The target was a predicted metal-binding protein from Bacillota, possibly a single domain of it.

Target sequence: MKNIAILTCLKANDVCTGASCLDAFYNKKGFFTQYTNDDTKLVAFWTCNGCDEVLLNNQEGLLEKLERILSVKTDIVHVGICTEIIDEQTHKKVLCPKIQEIVDFLQKNNIKVVFGTHK

Starting nanobody, numbered sequentially along the chain: DVQLVESGGGLVQPGGSLRLSCAASGFTNDDYTMGWFRQAPGKEREFIGAIVVASGYPFYAVSVKGRFTISRDNSKNTLYLQMNSLRPEDTAVYYCAARPITLDPRDRKDYWGQGTLVTVSS

Co-folded model of the target and the binder:
Amino acid sequence: MKNIAILTCLKANDVCTGASCLDAFYNKKGFFTQYTNDDTKLVAFWTCNGCDEVLLNNQEGLLEKLERILSVKTDIVHVGICTEIIDEQTHKKVLCPKIQEIVDFLQKNNIKVVFGTHK
Amino acid sequence: DVQLVESGGGLVQPGGSLRLSCAASGFTNDDYTMGWFRQAPGKEREFIGAIVVASGYPFYAVSVKGRFTISRDNSKNTLYLQMNSLRPEDTAVYYCAARPITLDPRDRKDYWGQGTLVTVSS
């Protein structure tokens, strides 16, 4: 049994229902094809607390989300492509700084991070 | 029983530094977080930062990032708060807290120390 979580961008919720990520998880498509011979359980589908510079300073709330990810014994977190932004200086795709902070936590806590869901 | 005891509070001049300690006892495993909160007179309790005990990963409130450092000595089960570049607005009672990481929210029980007063004044 592998406990899988999906992490997406909060701002993407304006237009995203998560349907493609869920379809890929249930049908073992995209980046979930690696689990063809595994039993998998979706233990969380979650976001950061937002990447708006003015509004997001809720580090206590983020810590609570991270504690919940630990408490459900998450093995692997798949990060959706919606968490990438264009760096205005280099014009390259990079992780949103808030998502990068979460990824750093996950890796330090020995949770595998896979960048990709349905694509 | 879980006990948290803070020490190291006192009077310090603006721009100065101070180190707080929180001695913890009664925990049977590493499945908890420890952190610091503060409460200034007439204000709500404010999250300062925390550390996940098992990994040592720290979190900081934006208001103190870069000035305060949280660390833990596993051998002594002691949490530290190093406060640098102190300002009068940092004056508050500082509390150590711990929270079990559990699957059931009803089992979540926050443990608090008694608090230690930090005064930043000329």

All structures and binding outcomes here were computed, and none was measured in an experiment.

## Trial 1

The nanobody received F59M in CDR2 and T102V in CDR3. F59 had rested against target L62, L63, L66 and F105, and T102 had made a backbone hydrogen bond to target S71.

Predicted affinity improved, and the variant became the current lead. M59 kept the leucine contacts without F105, while V102 only grazed target R68 and S71. Flexible methionine may have fitted the leucine patch better than a rigid ring, though neither mutation was tested alone.

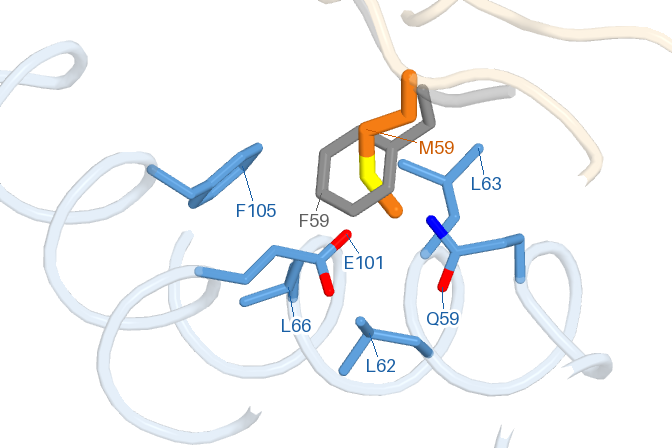
F59M beside target L62, L63, L66 and F105, with the old side chain gray, the new one orange and target residues blue. These views use one predicted model apiece and draw its polar contacts as dashes; the text counts only contacts that most of the models share.

## Trial 2

P58T and M59F in CDR2 came with L103P in CDR3. P58 had made no lasting contact, M59 had lain against the target leucines, and L103 had formed a backbone hydrogen bond to target R68.

I judged this a loser for predicted binding, and the current lead stayed. F59 regained target F105, but P103 only brushed target R68 and S71. Binder Y60 lost its backbone hydrogen bond to target Q59, and binder R99 its salt bridge to target E60. Removing one proline and adding another may have disturbed both loops.

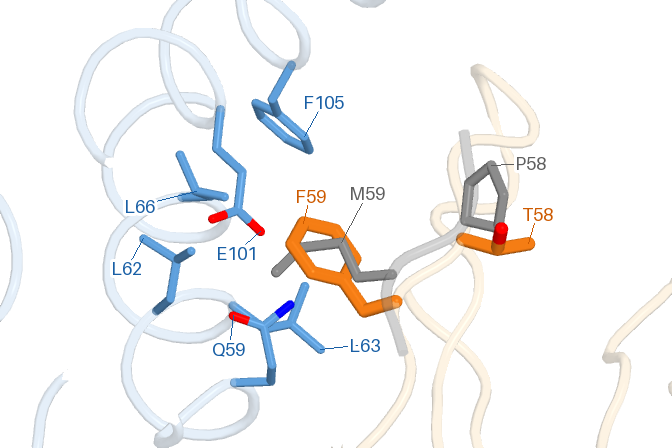
M59F and P58T, shown with target Q59, L62, L63, L66 and F105.

## Trial 3

S55R in CDR2 was paired with R108E in CDR3. S55 had touched target K108 and hydrogen-bonded to N109, while R108 had formed a salt bridge with target E64.

The variant was expected to bind far less avidly than the current lead and was dropped. No reliable pose emerged. Repulsion was a plausible cause, since the mutations would put arginine near target K108 and glutamate near target E64.

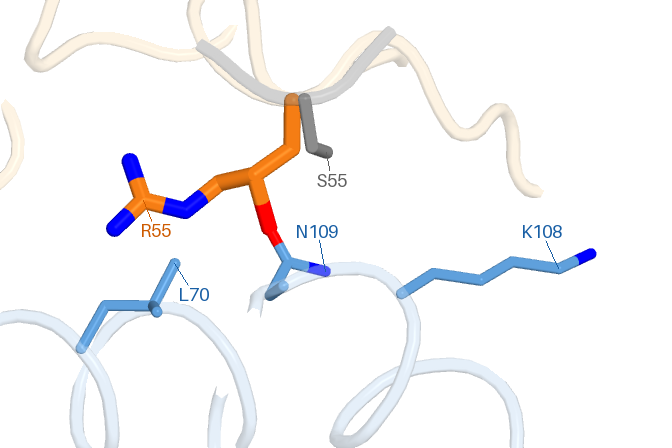
S55R, shown with target L70, K108 and N109.

## Trial 4

This trial combined M59Q with R99K and R108Y in CDR3. M59 had covered the target's leucine patch, R99 had formed salt bridges with target E60 and E67, and R108 with target E64.

Predicted binding deteriorated sharply, leaving the current lead in place. The variant could not be placed with confidence. Polar glutamine probably suited the leucines poorly, tyrosine could not supply a positive charge, and lysine lacked arginine's reach, but their shares could not be separated.

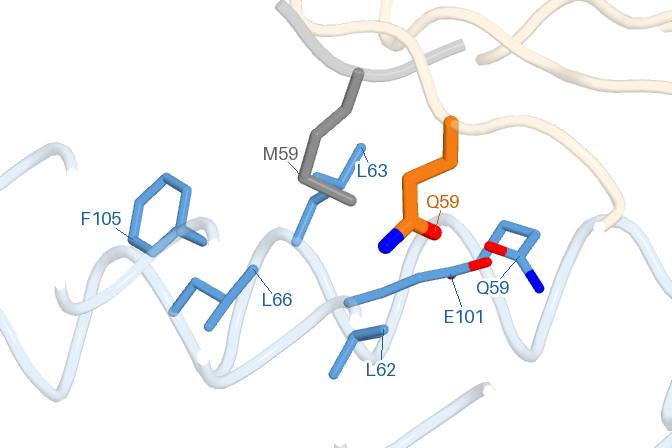
M59Q, shown with target L62, L63, L66 and F105.

## Trial 5

The mutations were A50D and M59W in CDR2 and D104E in CDR3. A50 had grazed target L63, M59 had met target L62, L63 and L66, and binder D104 had lacked a steady partner.

In the modelled complex, the variant bound far less favorably than the current lead and was set aside. Its pose was uncertain. A charge beside target L63 or a bulky ring against the leucines could have spoiled the fit.

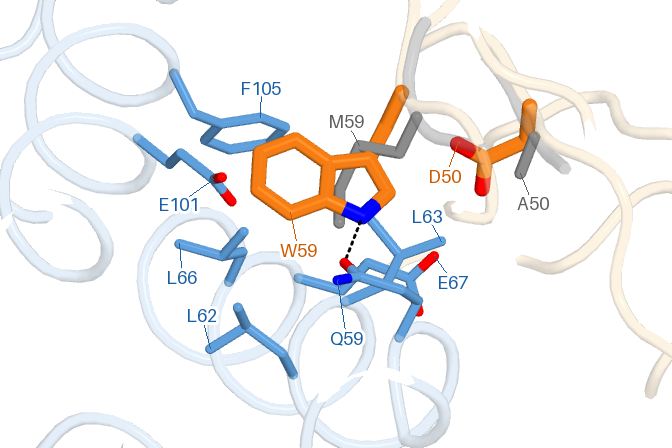
M59W and A50D, shown with target L62, L63, L66 and E67.

## Trial 6

G56D and Y57W in CDR2 accompanied P105E in CDR3. G56 had made no regular contact, Y57 had leaned on target D104, F105 and K108, and P105 on target R68.

The variant was predicted to be affinity-enhancing and became the current lead. E105 formed a salt bridge with target R68, W57 kept the tyrosine's partners, and D56 found none. Binder M59 added target Q59 and binder R108 a bridge to target E67, although the bonds from binder Y60 to target Q59 and binder R99 to target E60 disappeared. The new charge pairs and broader ring may have outweighed those losses.

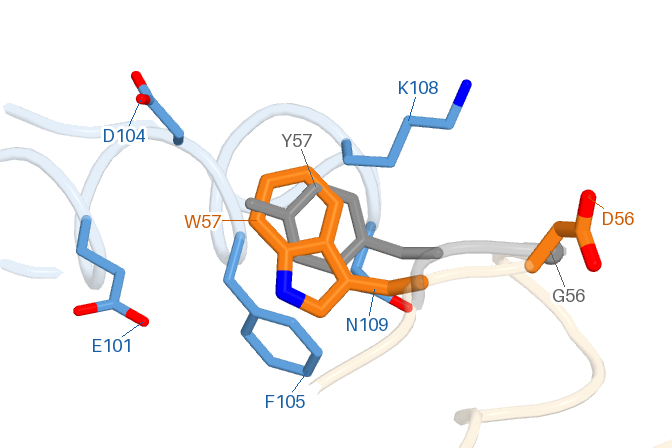
Y57W and G56D, shown with target D104, F105 and K108.

## Trial 7

V52D in CDR2 was tried with R99L. V52 had sat against target F105, and R99 had formed a salt bridge with target E67.

Computed affinity declined steeply, and the current lead was retained. There was no dependable pose to inspect. Both mutations looked mismatched, one offering a charge to an aromatic surface and the other a hydrocarbon to a glutamate.

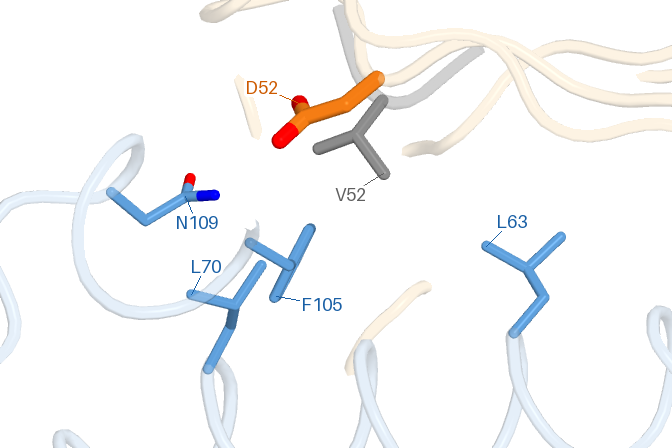
V52D laid onto the earlier design's pose, with target L63, L70, F105 and N109.

## Trial 8

The next mutations were V52G and E105V. V52 had contacted target F105, and binder E105 had paired with target R68.

I counted this a loser for modelled binding, and it was not kept. The pose shifted, with G52 skimming target L63 and E67, and V105 skimming target E64 and R68. Binder S55 moved its hydrogen bond from target N109 to E67, while binder T33 lost its bond to that glutamate and binder F47 left target L63. The valine's packing and the glutamate's salt bridge may have helped hold the earlier orientation.

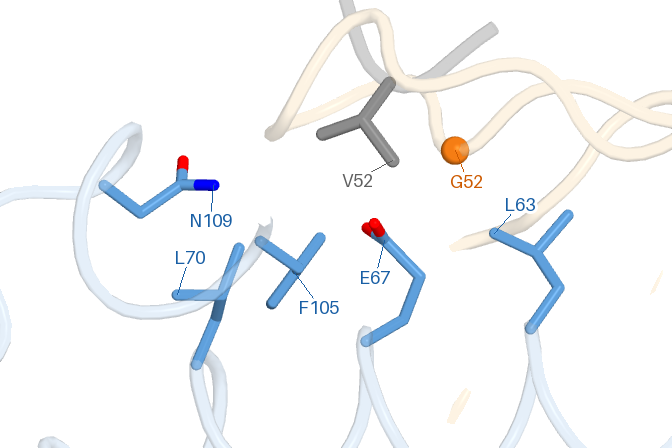
V52G, shown with target L63, E67 and F105.

## Trial 9

T33Y in CDR1 joined R99Y and I101N in CDR3. All three old residues had met target E67: T33 by a hydrogen bond, R99 by a salt bridge, and I101 by packing that extended to target L70 and S71.

The variant was predicted to bind much less avidly than the current lead and was discarded. It had no trustworthy pose. Two tyrosines may have crowded E67 while depriving it of a countercharge, and asparagine probably matched L70 poorly.

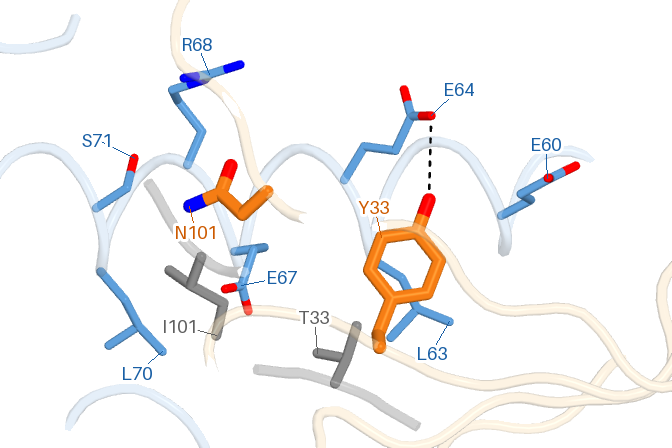
I101N and T33Y, shown with target E67, L70 and S71.

## Trial 10

This trial introduced W57L, V102Y and L103W. W57 had lain across target D104, F105 and K108. V102 had lightly touched target S71, and L103 target S71 and V72.

Modelled binding deteriorated greatly, so the current lead stood. L57 reached only target F105, Y102 met target S71 and K73, and W103 met target R68. Binder R108 lost its bridge to target E67. The added CDR3 bulk apparently failed to offset the smaller surface at position 57, and may itself have done harm.

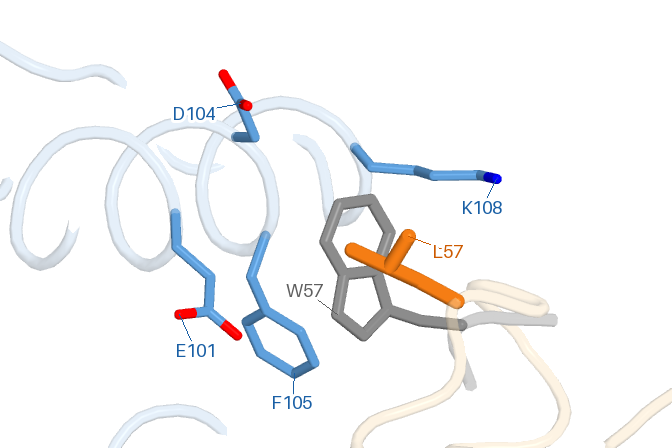
W57L, shown with target D104, F105 and K108.

## Trial 11

S55Q was combined with R108W. S55 had hydrogen-bonded to target N109. R108 had bridged target E64 and E67 while lying near the like charge of target R68.

In the computed complex, the variant bound much less favorably than the current lead and was rejected. Q55 kept the hydrogen bond, W108 rested on target E64 and R68, and binder I101 lost contact with target E67. Losing the salt bridges seemed the likeliest cause, although R108W was not isolated.

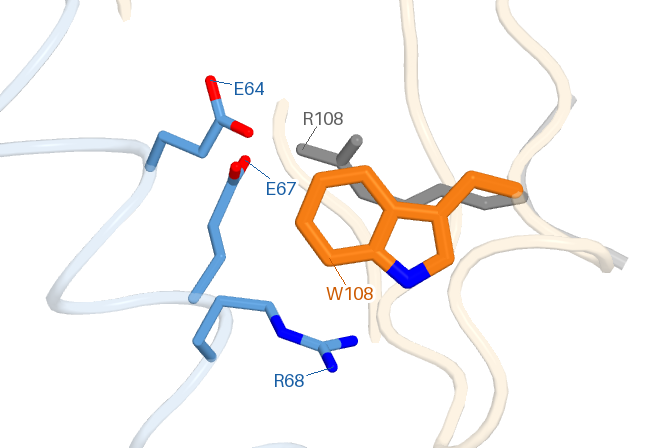
R108W, shown with target E64, E67 and R68.

## Trial 12

N29D and Y32N in CDR1 came with A54R in CDR2. None of the old residues had touched the target consistently.

The prediction marked the variant as affinity-enhancing, and it became the current lead. D29 and N32 still lacked steady partners, R54 just reached target L70 and N109, and binder S55 gained contact with target K108. These small changes did not clearly explain the gain.

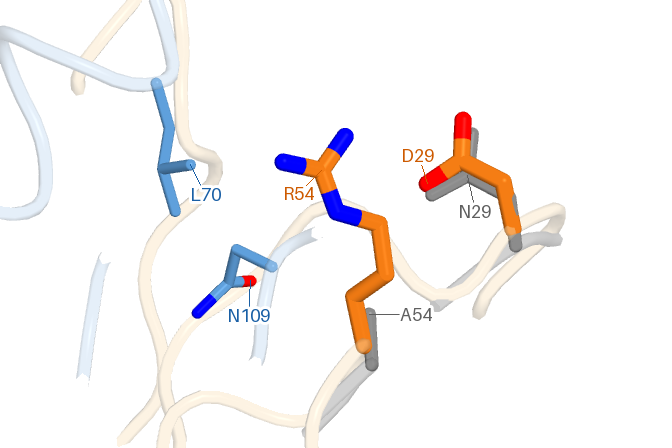
A54R and N29D, shown with target L70 and N109.

## Trial 13

R54I was paired with R108L. R54 had brushed target L70 and N109, and R108 had bridged target E64 and E67, close to R68.

Predicted affinity declined, and the current lead remained. I54 grazed target N109 and L108 grazed target R68. Binder L103 gained packing against target V72, while binder S55 left target K108. As with the other replacements of R108, losing a positive charge beside the glutamates probably contributed.

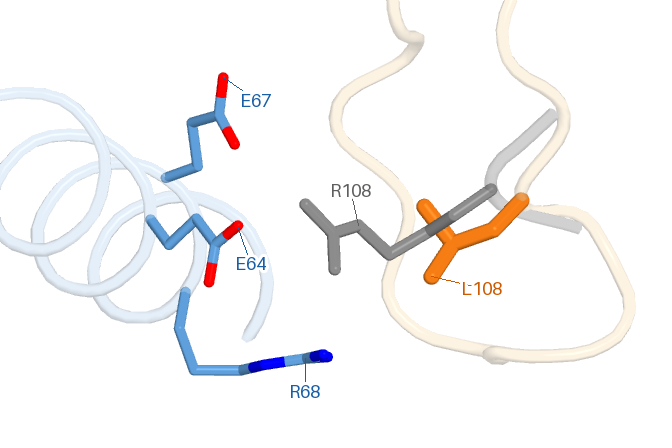
R108L, shown with target E64, E67 and R68.

## Trial 14

A50L, R54Y and S55A all fell in CDR2. A50 had been in faint contact with target L63, and R54 with target L70 and N109. S55 had touched target K108 and hydrogen-bonded to N109.

Expected binding deteriorated severely, and nothing was carried forward. No convincing pose was found. Alanine could not make serine's side-chain hydrogen bond, and leucine may have overfilled the space at position 50, but a cost from the tyrosine was also possible.

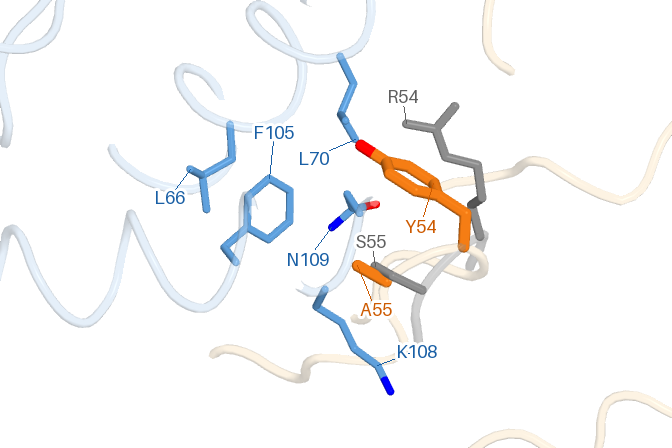
R54Y and S55A laid onto the earlier design's pose, with target L70, K108 and N109.

## Trial 15

W57Y, M59F and E105P each restored a starting residue. W57 had contacted target D104, F105 and K108, M59 target Q59, L62 and L63, and E105 had bridged to target R68.

In the predicted complex, the variant bound less favorably than the current lead and was not adopted. Y57 lost target D104, F59 settled against target L63, L66 and F105, and P105 touched target R68 without a charge pair. Binder R99 gained a bridge to target E64, while binder R108 lost its bridge to target E67. The result suggested that the replaced residues had helped as a group.

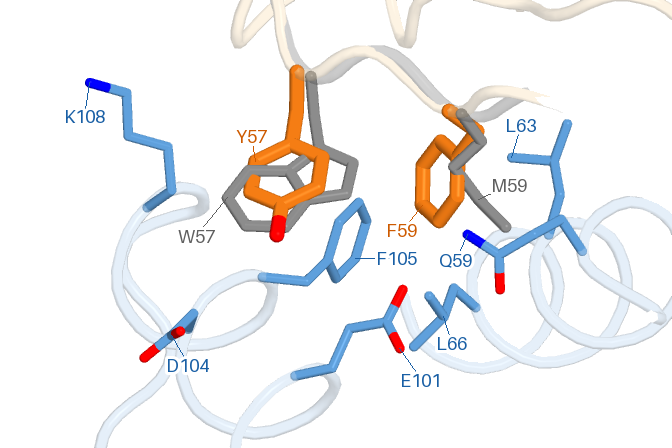
M59F and W57Y, shown with target L63, L66, D104, F105 and K108.

## The best design and what the predictions favored

The best design came from trial 12 and carried N29D, Y32N, A54R, G56D, Y57W, F59M, T102V and P105E. Its predicted binding was far better than the starting nanobody's, with moderate confidence in the interface.

Final sequence: DVQLVESGGGLVQPGGSLRLSCAASGFTDDDNTMGWFRQAPGKEREFIGAIVVRSDWPMYAVSVKGRFTISRDNSKNTLYLQMNSLRPEDTAVYYCAARPIVLDERDRKDYWGQGTLVTVSS

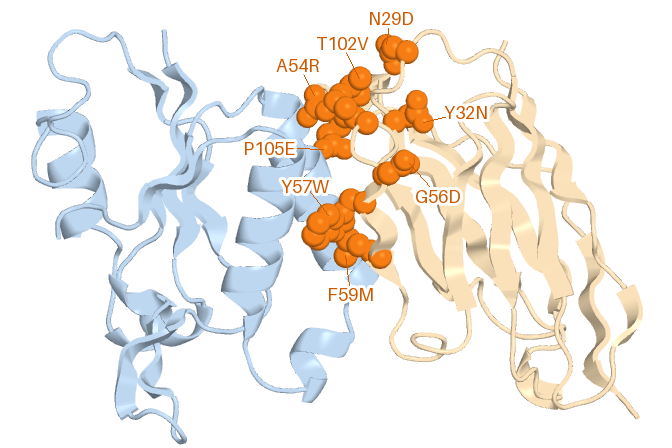
The final complex, with the target pale blue, the binder pale orange and side chains that differ from the start as orange spheres.

The predictions favored complementary charges along the target helix bearing E64, E67 and R68. Binder R99 and R108 paired with the glutamates and binder E105 with the arginine. Binder T33 hydrogen-bonded to target E67, and hydrophobic I101 covered target E67, L70 and S71.

They also favored a flexible, nonpolar methionine at binder position 59 against target L62 and L63, valine at 52 against target F105, and a broad aromatic at 57 across target D104, F105 and K108. Serine at 55 supplied a hydrogen bond to target N109. Framework residues F37, F47 and V62 contacted the target between N57 and L63 and were never varied.

Predicted binding suffered in every variant that replaced binder R99 or R108, put aspartate at 50 or 52, shrank 52 or 57, or replaced methionine at 59 with glutamine, tryptophan or phenylalanine. Because every trial combined mutations, these were trends across groups of changes, but they marked the substitutions to avoid first.